Substitutions in an antibody Fv designed against plant BOLA2

The target was the land plant protein BOLA2: MVTKEQVEASLTSKLKPIHLEVIDISGGCGSSFEVEVVSEQFEGKRLLERHRMVNAALEEEMKEIHALSIKKAQTPQQWKPPSQDSATLTKDA

The starting Fv, numbered sequentially along each chain, was: VH: QVQLVQSGAEVKKPGSSVKVSCKASGYTFRHASIHWVRQAPGQGLEWMGEILAINGLTDYNQRFKGRVTITADESTSTAYMELSSLRSEDTAVYYCARQDTLTTSSELIWGQGTLVTVSS VL: DIVMTQTPLSLSVTPGQPASISCRSSQSLNEKQAKEGLHWYLQKPGQSPQLLIYELSNRASGVPDRFSGSGSGTDFTLKISRVEAEDVGVYYCMQNSDETITFGQGTKLEIK

This is the structural model for those sequences.
Amino acid sequence: MVTKEQVEASLTSKLKPIHLEVIDISGGCGSSFEVEVVSEQFEGKRLLERHRMVNAALEEEMKEIHALSIKKAQTPQQWKPPSQDSATLTKDA
Amino acid sequence: QVQLVQSGAEVKKPGSSVKVSCKASGYTFRHASIHWVRQAPGQGLEWMGEILAINGLTDYNQRFKGRVTITADESTSTAYMELSSLRSEDTAVYYCARQDTLTTSSELIWGQGTLVTVSS
Amino acid sequence: DIVMTQTPLSLSVTPGQPASISCRSSQSLNEKQAKEGLHWYLQKPGQSPQLLIYELSNRASGVPDRFSGSGSGTDFTLKISRVEAEDVGVYYCMQNSDETITFGQGTKLEIK
């Protein structure tokens, strides 16, 4: 049985993500997962190559799981928290 | 052993469409990406696009301007490439090529090729 | 798109002599792009292409050690230390480090 923690460990070890989210979407059965991965290793990679990199990081887990949904495979530059321009400060006299 | 067997040669008229099939065996189909590459007579190789079999995600060479559609059918372990609005310069041998998605290997295993001739 | 330009386009070599094929990219490839995305294929007469060198310098399974690949930036080279009759065919470089995979135009190798 593949656990969420095993998936997280493998993705962390191989892809060194700055953001990682793993959800077991099979109700805890370990057969279907949804992932979001943000990693510098995706720099210069086409989207399909990024998906291949995620699949390769989970090579052993893929032998037992039925489905993997990759919701996000981005570089840190592509994944930026909302940034706010500083508001212009006005003084009340 | 991994094998890719493509559909047979076709002769088409300008303005029509062609759909070439590529059946995979010797490997679990959902663990493959399938590339399509063509070679005009006496010319070099031109990449057309790719599909990731597990989720159907595609990526296309912009030179075809949406004339190419790549699909995959896991139940038959078959990928398809459809090229529309055919012109005489689309006469070529069309190859499918498989890349393993469970490793980071860049190795491609190629089908035998399908000659498509476009003539009026 | 990154354009890959090969030189020479045709090469006629006496058996046992070395051969060198150059591939130049239209944009500089950084170290990671080259190491991961630069490959060489050989298409023997009447056959589909077959992988020769992957990821810049690694020989594919069954490829003799007389073949080697190297390069950086915009300049990449395939070398054959001693050409043999079985080496006849068309050699292609390929890059897949950009949004579109591109091949060089090919170099035909013949035996004198």

All structures and outcomes described here came from computational predictions, not from experiments.

Tryptophan in place of heavy-chain Arg30, with threonine in place of heavy-chain Ile51, was likely a setback. Arg30 in CDR-H1 had hydrogen-bonded to the backbone of target Ile65 and His66, while Ile51 in CDR-H2 had only grazed target Leu48. The variant could not be placed reliably on the target. Losing the arginine's bonds may have mattered, but neither substitution was tested alone. The starting Fv remained the running best.

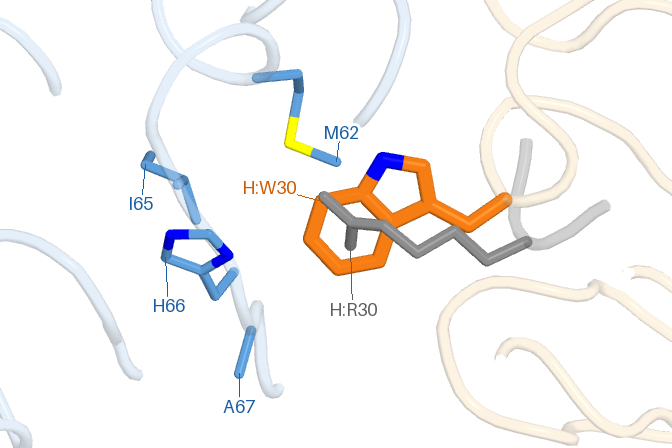
Tryptophan (orange) in place of heavy-chain Arg30 (gray), with target Met62, Ile65, His66 and Ala67 (blue). Dashes in these pictures mark polar contacts in a single prediction; the text goes by what most predictions agree on, which may be fewer bonds.

With isoleucine in place of light-chain Thr100, predicted affinity was about the same as that of the running best. Either side chain at this CDR-L3 position only brushed target Arg46, so the extra hydrophobic surface apparently found little to cover. Threonine stayed.

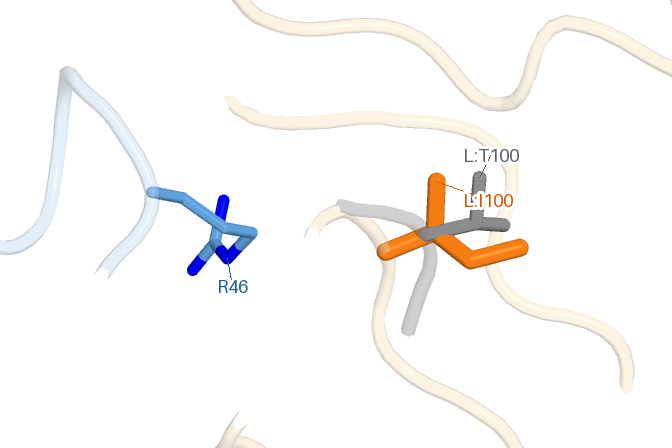
Isoleucine in place of light-chain Thr100, with target Arg46.

The design with valine in place of heavy-chain Leu57 was predicted to perform on par with the running best. This CDR-H2 leucine had rested against target Leu47, Leu48 and His51. The shorter valine reached only Leu48 and His51, and heavy-chain Arg30 lost its hydrogen bond to the target His66 backbone. Those losses seemed tolerable, but valine was not adopted.

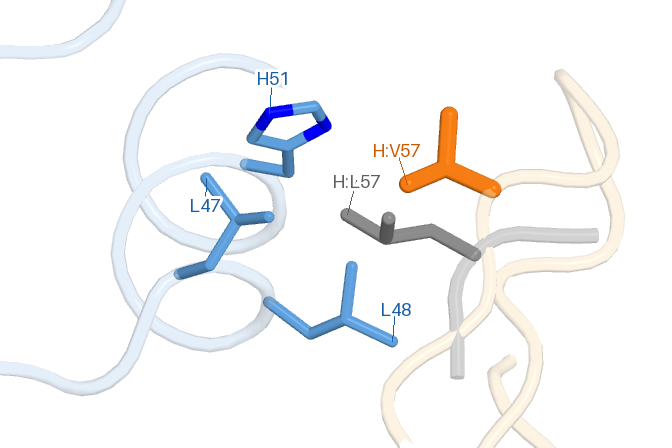
Valine in place of heavy-chain Leu57, with target Leu47, Leu48 and His51.

For predicted binding, phenylalanine in place of heavy-chain His35 plus proline in place of heavy-chain Leu52 was detrimental. His35 in CDR-H1 had lightly contacted target Arg46 and Arg52, and Leu52 had packed against target Leu48 and His51. No dependable binding arrangement emerged, and the pair was dropped. Proline could have distorted CDR-H2, or phenylalanine could have suited the nearby arginines poorly.

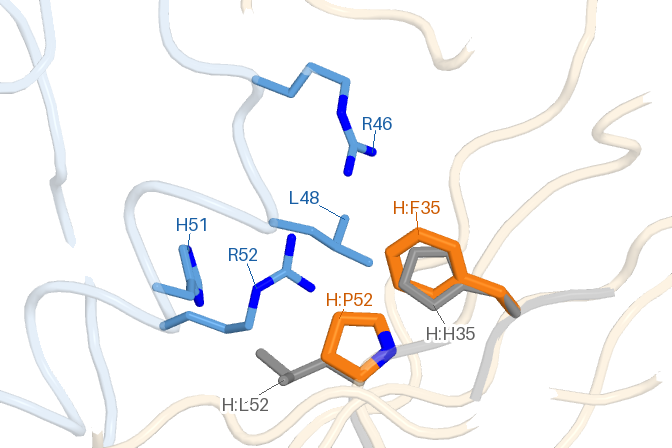
Phenylalanine and proline in place of heavy-chain His35 and Leu52, overlaid on the earlier pose, with target Arg46, Leu48, His51 and Arg52.

Arginine in place of heavy-chain Leu102, together with lysine in place of heavy-chain Thr104, was likely a step backward. In CDR-H3, Leu102 had leaned on target Met62 and Thr104 had just reached target Ala56. With both changed, the Fv's placement became uncertain. Two long, positively charged side chains may have been a poor match for those nonpolar residues, even with target Glu59 nearby, though their effects could not be separated. Neither was kept.

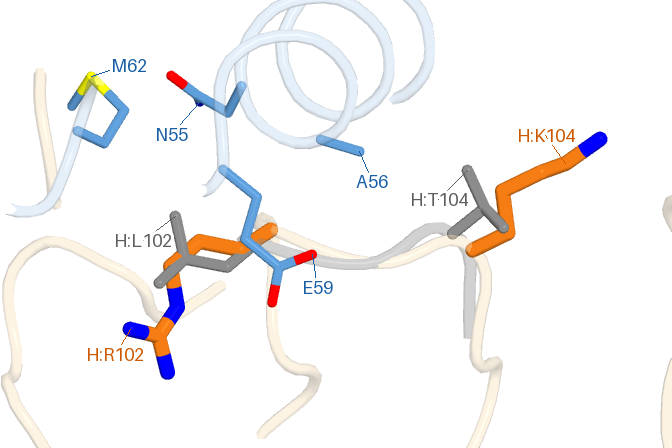
Arginine and lysine in place of heavy-chain Leu102 and Thr104, with target Asn55, Ala56, Glu59 and Met62.

With tryptophan in place of heavy-chain Ser33, computed affinity was lower than that of the running best. The small CDR-H1 serine had hydrogen-bonded to target Arg52, whereas the variant had no trustworthy position on the target. A bulky indole probably could not fit where the hydroxyl had met the arginine, and serine was retained.

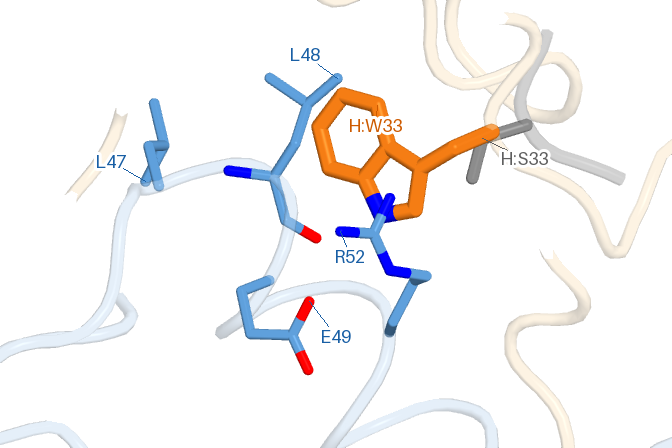
Tryptophan in place of heavy-chain Ser33, overlaid on the earlier pose, with target Leu47, Leu48, Glu49 and Arg52.

The design with tyrosine in place of heavy-chain Gln99 was predicted to perform worse than the running best. Gln99, at the start of CDR-H3, had lain against target Arg52, and the tyrosine version gave no convincing complex. A rigid ring may have crowded a space that the slimmer, flexible glutamine could share with the arginine. Glutamine stayed.

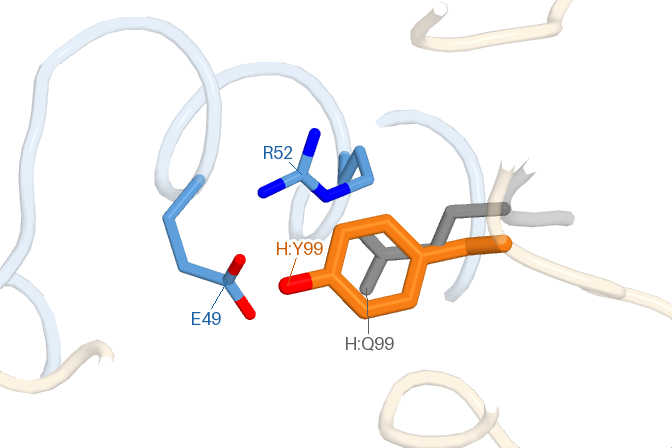
Tyrosine in place of heavy-chain Gln99, overlaid on the earlier pose, with target Glu49 and Arg52.

For modelled binding, serine in place of light-chain Asp98 was neutral. Both residues made only glancing contact with target Arg46, suggesting that the negative charge at this CDR-L3 position contributed little in this design. The running best was unchanged.

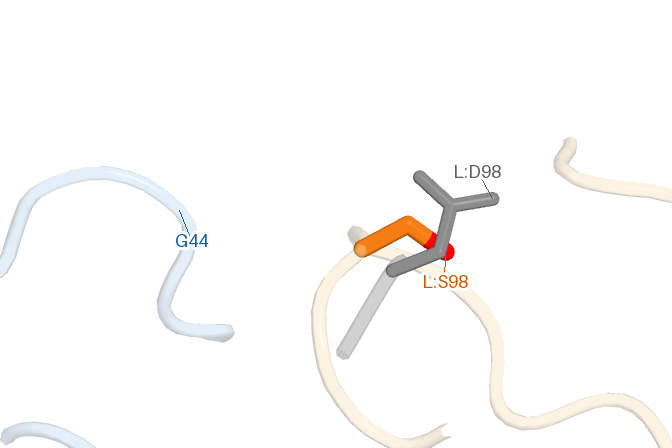
Serine in place of light-chain Asp98, with target Gly44.

Glutamate in place of light-chain Asp98 was likely a wash. It kept the charge and added a methylene of reach, yet still only skimmed target Arg46 and formed no salt bridge. The extra length apparently offered nothing, and aspartate was retained.

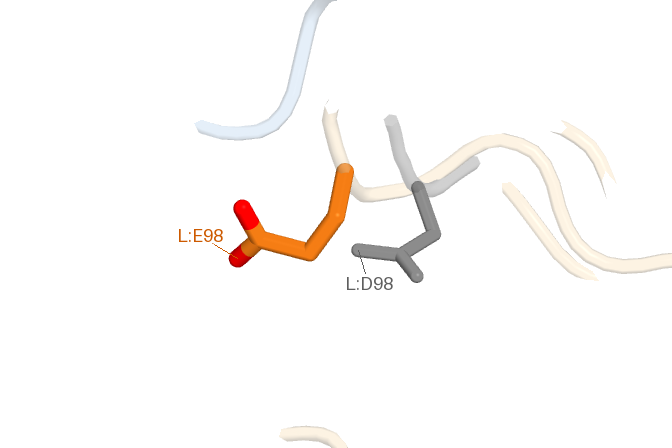
Glutamate in place of light-chain Asp98, with no target residue close enough to be drawn.

With tryptophan in place of heavy-chain Ser33 and histidine in place of heavy-chain Thr104, expected affinity fell below that of the running best. The substitutions removed the hydroxyl that had bonded to target Arg52 and changed a residue in slight contact with target Ala56. No reliable complex was obtained. Since the tryptophan had been harmful alone, it was the likelier cause, and the histidine did not rescue it. Both were discarded.

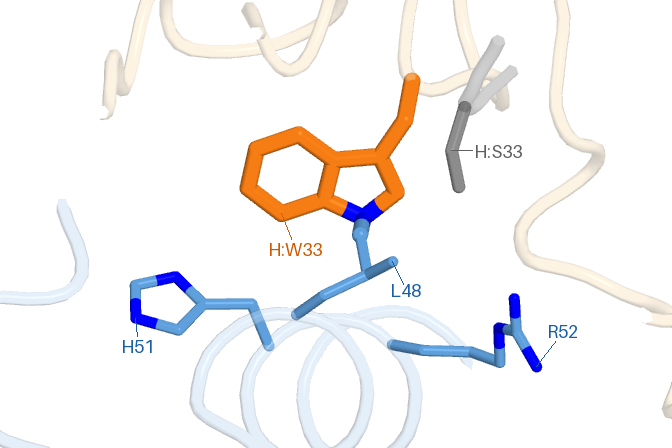
Tryptophan in place of heavy-chain Ser33, with target Leu48, His51 and Arg52.

The design with phenylalanine in place of heavy-chain His31 and glycine in place of light-chain Thr100 was predicted to perform far better than the running best. In CDR-H1, histidine had hardly reached target Met62, whereas phenylalanine packed against it, a good pairing of an aromatic ring with a nonpolar, sulfur-containing side chain. The glycine, like the threonine, only grazed target Arg46. Nearby, however, light-chain Asp98 now settled against target Gly44 and made a backbone-to-backbone hydrogen bond with it, and light-chain Lys32 gained contact with target Gln41. Glycine's flexibility may have let CDR-L3 fit this target loop more closely, but neither substitution could be credited alone. Both were carried forward in the new running best.

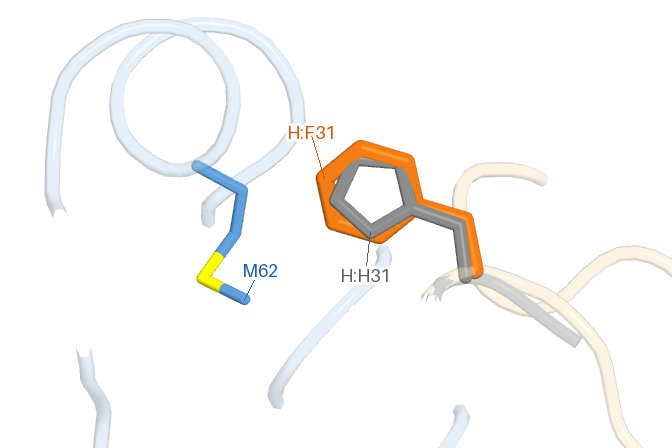
Phenylalanine in place of heavy-chain His31, with target Met62.

For predicted binding, tyrosine in place of heavy-chain Leu102 was beneficial. In the running best, this CDR-H3 leucine had contacted target Glu59 and Met62. Tyrosine lay against Ala56 and Glu59 instead, and the neighboring heavy-chain Thr101 gained packing with target Asn55 and Ala56. A broad ring with a polar tip plausibly suited this partly polar helix surface and helped seat the loop along it. This design became the running best.

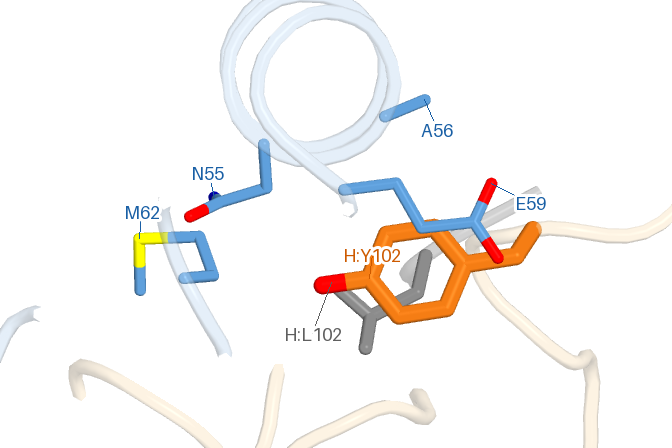
Tyrosine in place of heavy-chain Leu102, with target Asn55, Ala56, Glu59 and Met62.

Asparagine in place of heavy-chain Tyr102 was likely a setback. Where the ring had covered target Ala56 and Glu59, the short amide scarcely reached either. That supported the idea that this position needed packing surface and that polarity alone was not enough. Tyrosine was kept.

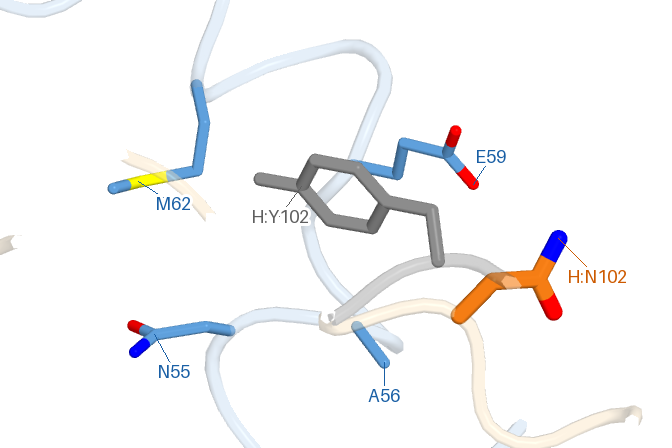
Asparagine in place of heavy-chain Tyr102, with target Asn55, Ala56, Glu59 and Met62.

With phenylalanine in place of heavy-chain Ile51 and arginine in place of light-chain Asn30, computed affinity was lower than that of the running best. The CDR-L1 arginine turned a faint contact with target Glu43 into a salt bridge, while the phenylalanine lost the isoleucine's light touch on target Leu48 and made no consistent target contact. Heavy-chain Asn55 switched its hydrogen bond from target His51 to target Asn55. Heavy-chain Arg30 lost its bond to the target His66 backbone, and heavy-chain Gln99 lost one it had been making to target Arg52. The larger residue at position 51 may have shifted the heavy-chain loops, although the arginine could also have moved the Fv. The salt bridge apparently did not cover the cost, and the pair was dropped.

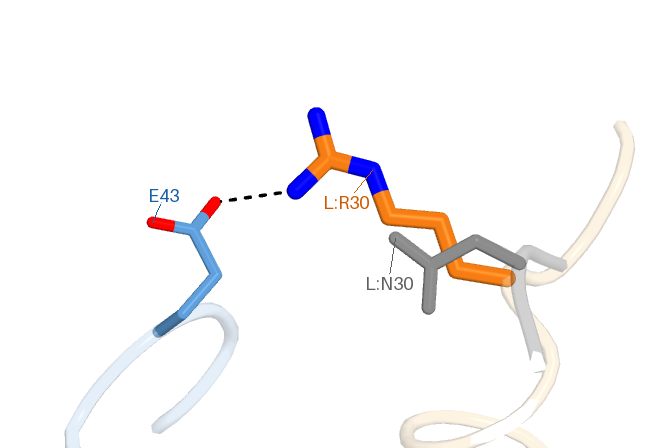
Arginine in place of light-chain Asn30, with target Glu43.

The design with glutamine in place of light-chain Asp98 was predicted to perform worse than the running best. Both residues made the backbone hydrogen bond to target Gly44 and rested against target Gly44 and Lys45, so the contacts did not explain the result. A negative charge beside Lys45 might have helped. Uncharged serine had been tolerated here, but that was before this position had engaged the target loop. Aspartate stayed.

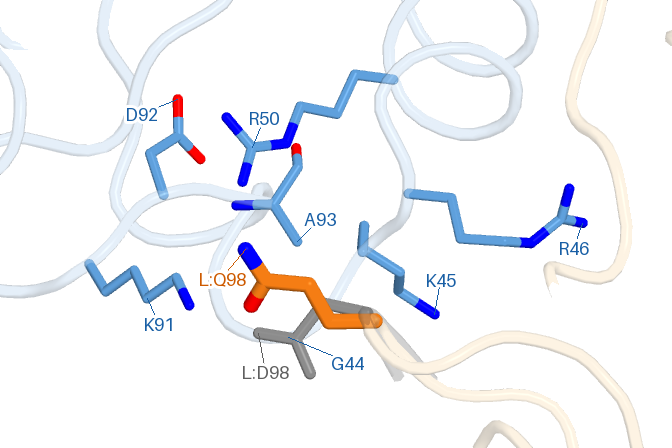
Glutamine in place of light-chain Asp98, with nearby target residues including Gly44, Lys45, Arg46 and Arg50.

The best design overall carried heavy-chain Phe31, heavy-chain Tyr102 and light-chain Gly100. It was predicted to bind far better than the starting Fv, and its interface was modelled with confidence.

Its sequence was: VH: QVQLVQSGAEVKKPGSSVKVSCKASGYTFRFASIHWVRQAPGQGLEWMGEILAINGLTDYNQRFKGRVTITADESTSTAYMELSSLRSEDTAVYYCARQDTYTTSSELIWGQGTLVTVSS VL: DIVMTQTPLSLSVTPGQPASISCRSSQSLNEKQAKEGLHWYLQKPGQSPQLLIYELSNRASGVPDRFSGSGSGTDFTLKISRVEAEDVGVYYCMQNSDEGITFGQGTKLEIK

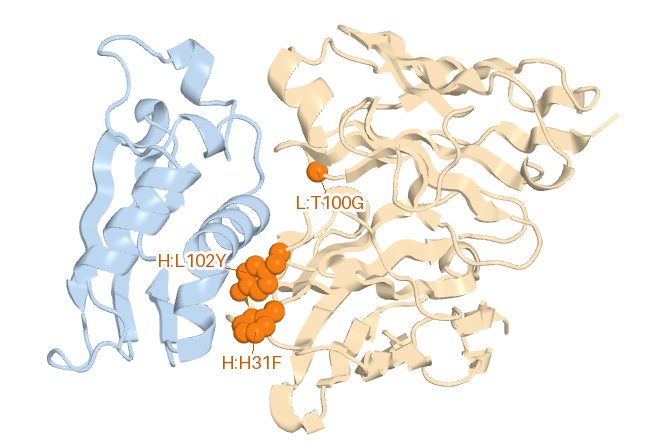
The whole final complex, with the target in pale blue, the Fv in pale orange and the side chains that differ from the start as orange spheres.

Taken together, the predictions favored a binder that met the target's basic residues with acidic and compact polar side chains. Heavy-chain Glu50 formed salt bridges with target Arg46 and Arg52, heavy-chain Asp59 with target Arg46, and light-chain Glu36 with target Lys45. Heavy-chain Ser33 and Gln99 hydrogen-bonded to target Arg52, as light-chain Asn96 did to target Arg46. Beside this network, the target patch of Leu47, Leu48 and His51 suited aliphatic residues at heavy-chain positions 52 and 57, with valine tolerated at 57, and a hydrogen bond from heavy-chain Asn55.

Around that core, the predictions favored tyrosine over leucine or asparagine at heavy-chain position 102, against target Ala56 and Glu59. They also favored heavy-chain Phe31 and light-chain Gly100 as a pair, although in the final model it was heavy-chain Ile54 that packed against target Met62. Once light-chain position 98 sat against target Gly44 and Lys45, aspartate was preferred there over glutamine.

The clearest thing to avoid was aromatic bulk next to target Arg52, at heavy-chain position 33 or 99. Designs that replaced heavy-chain Arg30, His35, Ile51 or Leu52, or added positive charges to CDR-H3, were also disfavored, though those substitutions were only tried in pairs. The predictions did not reward a new salt bridge at the rim when hydrogen bonds elsewhere were lost along with it.